Q: The target is a nuclear transport factor 2 family protein from Flavobacteriales, possibly just one domain of it.

Target sequence: MKNYLLLFSLVLLTFSCNNVEQNCEVVSNGFTSTEGEQVTMGSQESVDLVMTIDRAWKKRDYEMIKSLVSDEAELSLEDGRVLTGADAFVEMIEADYQKSVVEGGGEWNWTVNYAFAVKPTSDKWGEYVNARFTGSNGIFEEWYQIKDGKLVSWTQAKRSLAPAAE

Starting antibody Fv, numbered sequentially along each chain: VH: EVQLVESGGGLVQPGGSLRLSCAASGFTSSMPFDHWVRQAPGKGLEWVAGIYPYVSRTYYADSVKGRFTISADTSKNTAYLQMNSLRAEDTAVYYCARAESFALPGIDYWGQGTLVTVSS VL: DIQMTQSPSSLSASVGDRVTITCRASQDIDDELAWYQQKPGKAPKLLISWANRLQSGVPSRFSGSGSGTDFTLTISSLQPEDFATYYCQQDWKLPSTFGQGTKVEIK

A: All structures and mutation effects here are computed predictions, not measurements.

Q: What comes of changing heavy methionine 31 to glutamate, valine 55 to tyrosine and arginine 57 to glycine?

A: The trio is predicted to weaken binding greatly. Heavy Met31 lay against target Asp48 and Leu49, heavy Val55 against target Met64, Ser67 and Leu68, and heavy Arg57 formed a salt bridge with target Glu63. The mutant has no reliable docked position. An acid beside an acid, crowding and the missing bridge could each contribute.

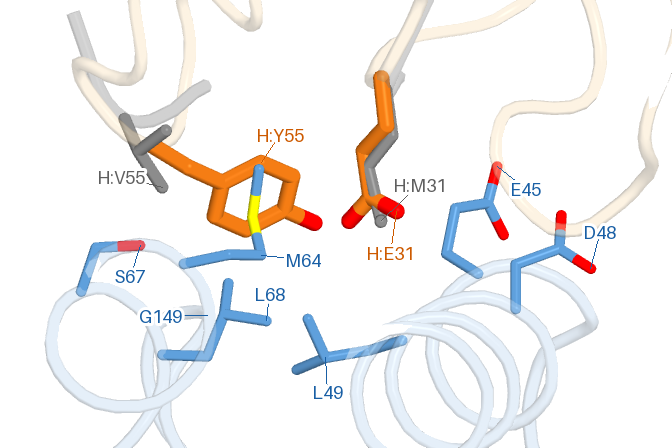
Heavy valine 55 to tyrosine and methionine 31 to glutamate near target Asp48, Leu49, Met64 and Leu68, with old side chains gray, new ones orange and target residues blue. Only one of the repeated predictions is pictured each time, with dashes for its possible hydrogen bonds; some don't hold up in repeat predictions, and the text doesn't count them.

Q: And heavy proline 32 to glycine, in CDR-H1?

A: This is a better predicted binder and becomes the running best. Neither residue touches the target consistently, and light Trp50 loses its packing on target Arg55, so contacts do not explain the gain. Glycine may let the loop settle differently.

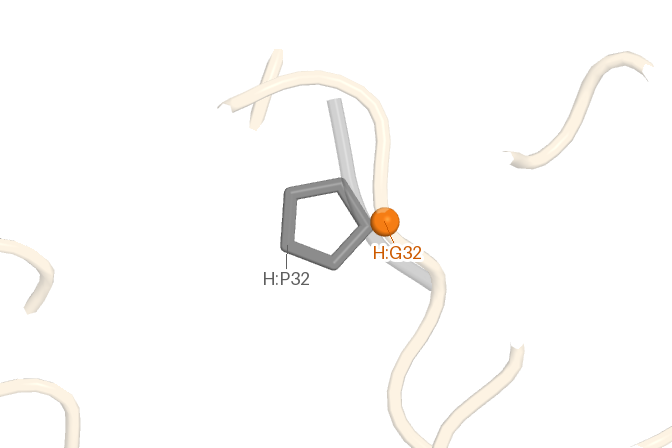
Heavy proline 32 to glycine, with no target residue near enough to draw.

Q: What about heavy leucine 104 to valine, heavy proline 105 to glutamine and light aspartate 91 to arginine?

A: Together they are predicted to weaken binding sharply. All three original residues engaged target Arg55: heavy Leu104 by a backbone hydrogen bond, heavy Pro105 by packing, light Asp91 by a salt bridge and its backbone. The heavy replacements only graze it. Light Arg91 keeps that backbone bond but brings like charges together, a plausible though unisolated cause.

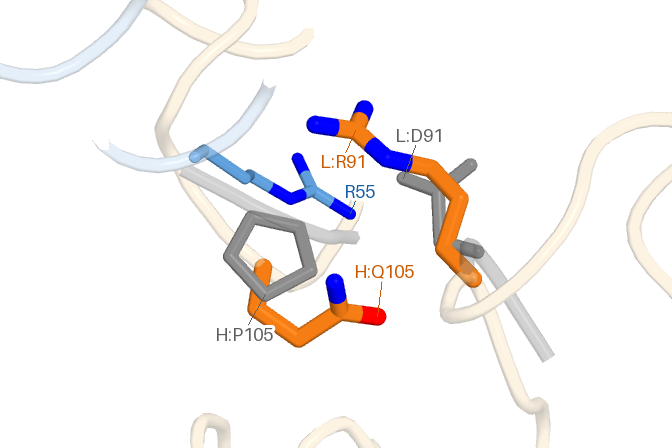
Light aspartate 91 to arginine and heavy proline 105 to glutamine around target Arg55.

Q: How does heavy serine 101 to asparagine fare, in CDR-H3?

A: Predicted binding is essentially unchanged, so serine stays. Both residues hydrogen-bond to target Asp48, suggesting either small donor serves. Asparagine also packs against that aspartate, while heavy Ala103 trades its contact there for one with target Thr52.

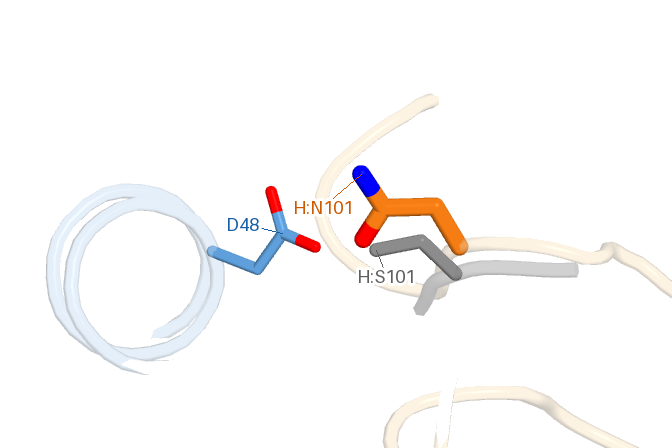
Heavy serine 101 to asparagine beside target Asp48.

Q: What does heavy tyrosine 52 to glycine do, in CDR-H2?

A: It makes a far poorer predicted binder. The ring rested on target Met64, and without it no dependable complex emerges. That hydrophobic contact probably anchors the loop.

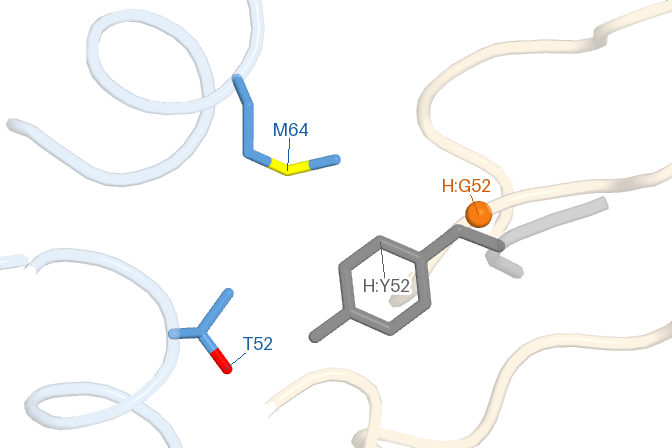
Heavy tyrosine 52 to glycine near target Thr52 and Met64.

Q: Suppose the heavy chain takes threonine 28 to lysine, serine 101 to asparagine and alanine 103 to phenylalanine?

A: The set is predicted to weaken binding. Heavy position 28 has no stable target contact either way. Heavy Phe103 adds target Thr52 to alanine's contacts with target Asp48 and Met51, but heavy Asn101 now hardly reaches Asp48, and the light chain loses packing on target Arg55 and Lys58. Since asparagine alone was tolerated, the bulky ring may be displacing its neighbors.

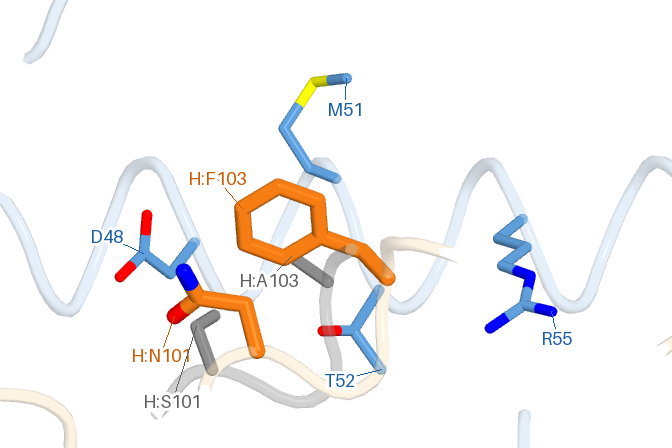
Heavy alanine 103 to phenylalanine and serine 101 to asparagine near target Asp48, Met51, Thr52 and Arg55.

Q: What follows from heavy serine 30 to tyrosine, light glutamate 32 to tyrosine and light tryptophan 92 to isoleucine?

A: The result is a much poorer predicted binder. Heavy Ser30 hydrogen-bonded to target Glu45, light Glu32 formed salt bridges with target Arg55 and Lys59, and light Trp92 lay along target Lys58 and Lys59. The mutant's placement is too uncertain to read. Removing an acid from this basic patch looks costly, but the mutations share the blame.

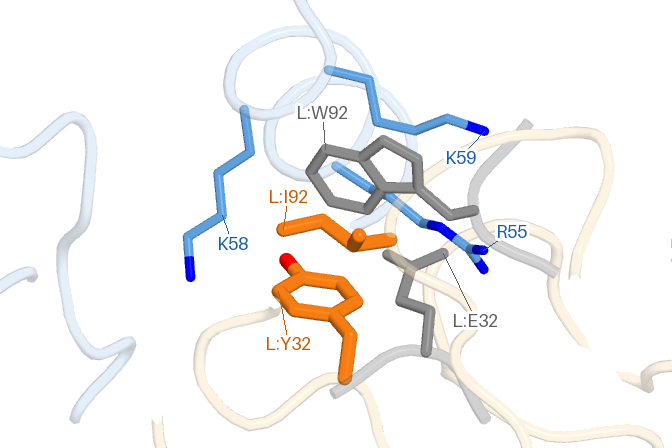
Light glutamate 32 to tyrosine and tryptophan 92 to isoleucine facing target Arg55, Lys58 and Lys59.

Q: And heavy serine 101 to methionine?

A: It is predicted to weaken binding severely. Methionine touches target Asp48 but cannot replace serine's hydrogen bond, and heavy Ala103 and light Glu32 each lose a packing contact. A nonpolar side chain seems ill suited to this carboxylate.

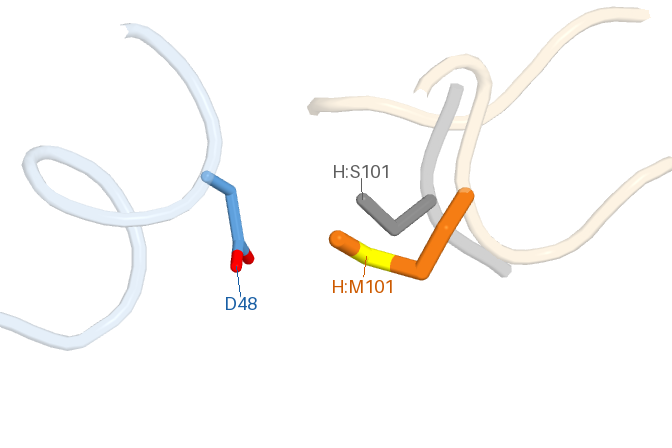
Heavy serine 101 to methionine beside target Asp48.

Q: What about heavy tyrosine 52 to phenylalanine?

A: This mutation is predicted to strengthen binding and joins heavy Gly32 in the running best. Both rings pack on target Met64, so contacts show no clear cause. Dropping the hydroxyl may spare a polar group from hydrophobic surroundings.

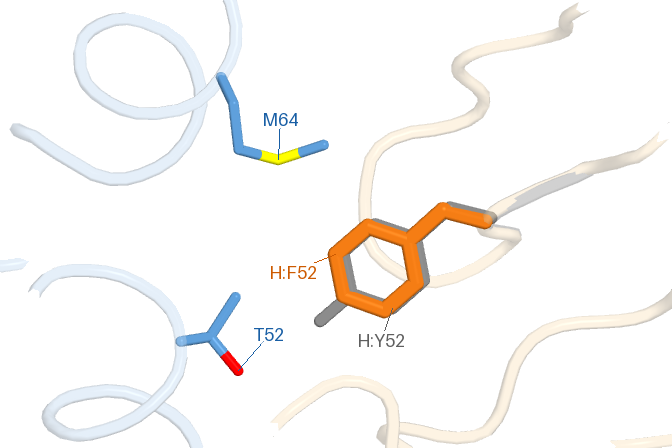
Heavy tyrosine 52 to phenylalanine near target Thr52 and Met64.

Q: How does heavy tyrosine 54 to glutamate fare, in the same loop?

A: Binding is predicted to weaken greatly. Tyrosine packed on target Leu49, Leu68 and Gly149 and hydrogen-bonded to that glycine's backbone. Glutamate scarcely meets Gly149. It is normally unable to donate a hydrogen bond, and its charge probably suits the leucines poorly.

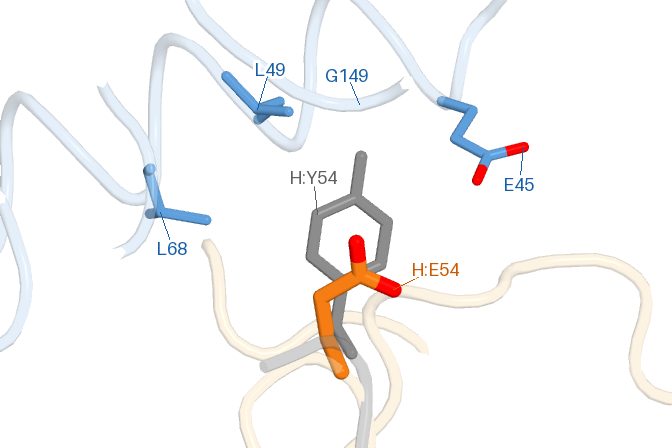
Heavy tyrosine 54 to glutamate near target Glu45, Leu49, Leu68 and Gly149.

Q: What comes of heavy tyrosine 54 to histidine, heavy leucine 104 to threonine and light aspartate 91 to glutamate?

A: The combination is a better predicted binder, and all three enter the running best. Heavy His54 gives up the leucines but retains the packing and hydrogen bond at target Gly149. Heavy Thr104 loses the backbone bond to target Arg55, while light Glu91 preserves the salt bridge to it. Heavy Met31 replaces heavy Ser30 as the contact to target Glu45, and light Glu32 gains packing on target Lys59. No single mutation can be credited.

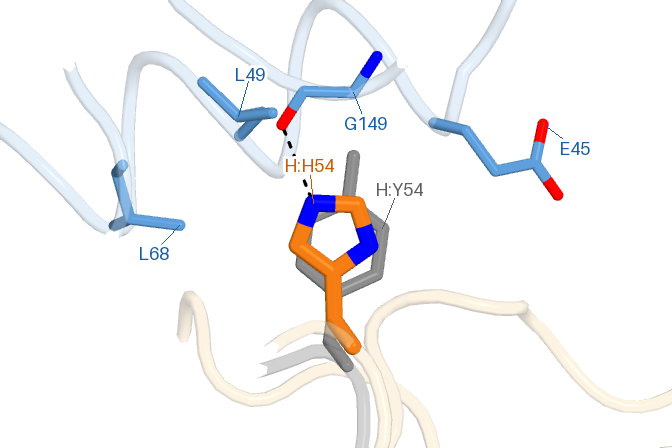
Heavy tyrosine 54 to histidine near target Glu45, Leu49, Leu68 and Gly149.

Q: And heavy phenylalanine 52 to isoleucine?

A: That gives a far poorer predicted binder, despite some new contacts elsewhere. Phenylalanine spanned target Thr52 and Met64. Isoleucine only brushes Met64, and heavy Phe102 loses hold of it too. The site apparently needs a ring's reach and flat face as well as hydrophobicity.

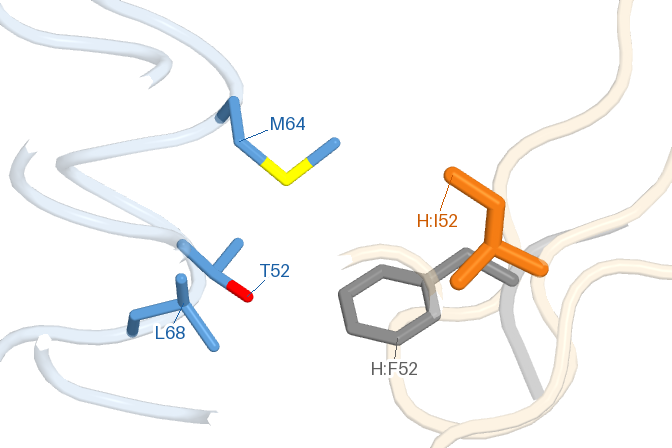
Heavy phenylalanine 52 to isoleucine near target Thr52, Met64 and Leu68.

Q: What about heavy histidine 54 to lysine, valine 55 to isoleucine and proline 105 to aspartate?

A: These are predicted to weaken binding. Heavy Lys54 keeps the hydrogen bond to target Gly149 and reaches target Leu68, heavy Ile55 adds target Met64 to its Ser67 contact, and heavy Asp105 swaps packing on target Arg55 for a salt bridge. However, heavy Phe52 leaves target Thr52 and heavy Arg57 leaves Met64. With gains and losses mixed, the cause is unclear.

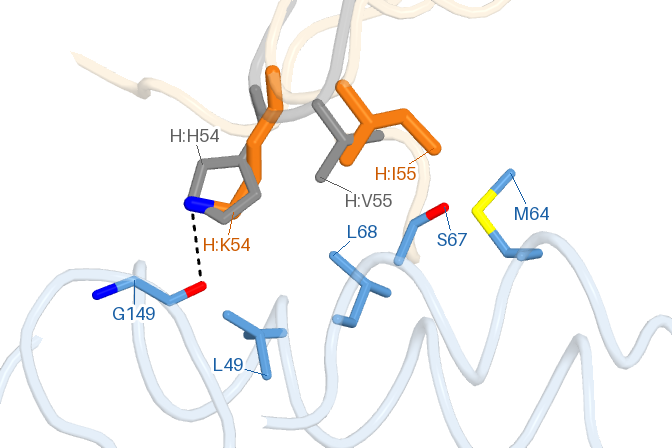
Heavy histidine 54 to lysine and valine 55 to isoleucine near target Met64, Ser67, Leu68 and Gly149.

Q: What does heavy serine 101 to glycine do?

A: A large weakening of binding is predicted. The hydrogen bond to target Asp48 disappears, as do heavy Ala103's contacts with target Asp48 and Thr52. Alongside the asparagine and methionine results, this suggests the position needs a donor.

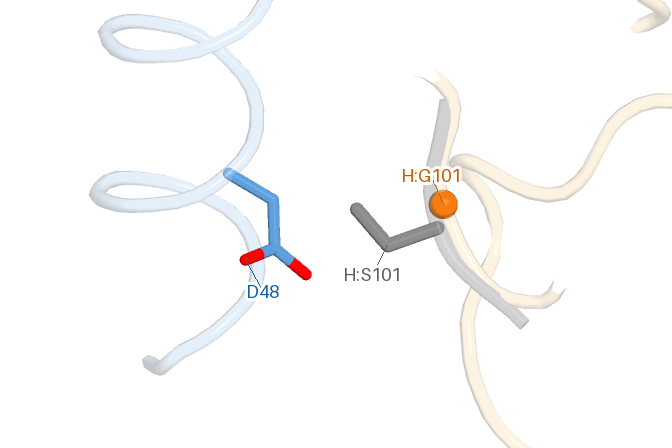
Heavy serine 101 to glycine beside target Asp48.

Q: And heavy arginine 57 to tryptophan?

A: The mutant is a poorer predicted binder. Arginine lay against target Glu63 and Met64, whereas tryptophan keeps only Met64, and light Trp50 loses contact with target Arg55. A positive side chain probably complements Glu63 better.

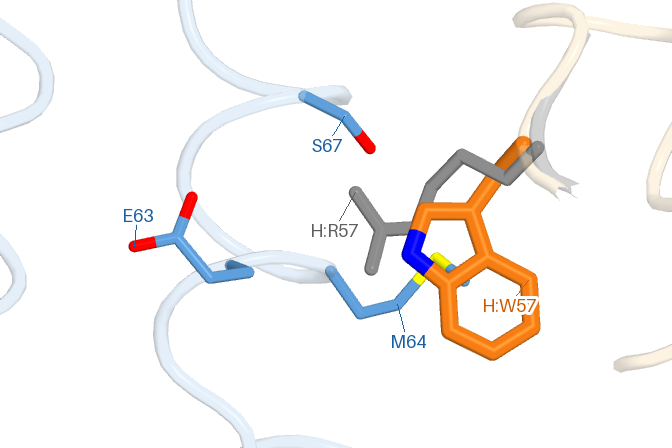
Heavy arginine 57 to tryptophan near target Glu63, Met64 and Ser67.

Q: Which design is best overall?

A: The one carrying heavy Gly32, Phe52, His54 and Thr104 with light Glu91. It is a far better predicted binder than the start, with a confidently modelled interface.

Its sequence: VH: EVQLVESGGGLVQPGGSLRLSCAASGFTSSMGFDHWVRQAPGKGLEWVAGIFPHVSRTYYADSVKGRFTISADTSKNTAYLQMNSLRAEDTAVYYCARAESFATPGIDYWGQGTLVTVSS VL: DIQMTQSPSSLSASVGDRVTITCRASQDIDDELAWYQQKPGKAPKLLISWANRLQSGVPSRFSGSGSGTDFTLTISSLQPEDFATYYCQQEWKLPSTFGQGTKVEIK

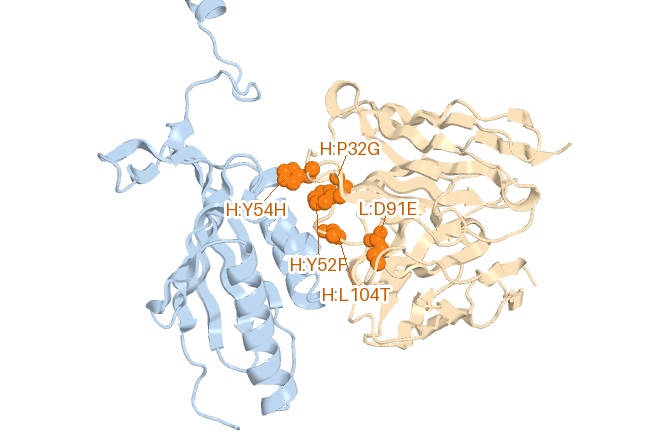
The final complex, with the target pale blue, the binder pale orange and side chains that differ from the start as orange spheres.

Q: What does this target want from a binder?

A: On this mostly helical site, the predictions favor an aromatic ring at heavy 52 against target Met64, preferably phenylalanine, and a small hydrogen-bond donor at heavy 101 for target Asp48. They favor histidine or tyrosine at heavy 54 for the backbone of target Gly149, arginine at heavy 57 by target Glu63, and glycine over proline at heavy 32. Acids at light 32 and 91 appear to suit target Arg55 and Lys59, with light Trp50 and Trp92 packing alongside, though that evidence comes from contacts and combined mutations.

They disfavor removing the ring at heavy 52, glutamate at heavy 54, tryptophan at heavy 57, and methionine or glycine at heavy 101. Less certainly, avoid bulk at heavy 103 and positive charge facing target Arg55.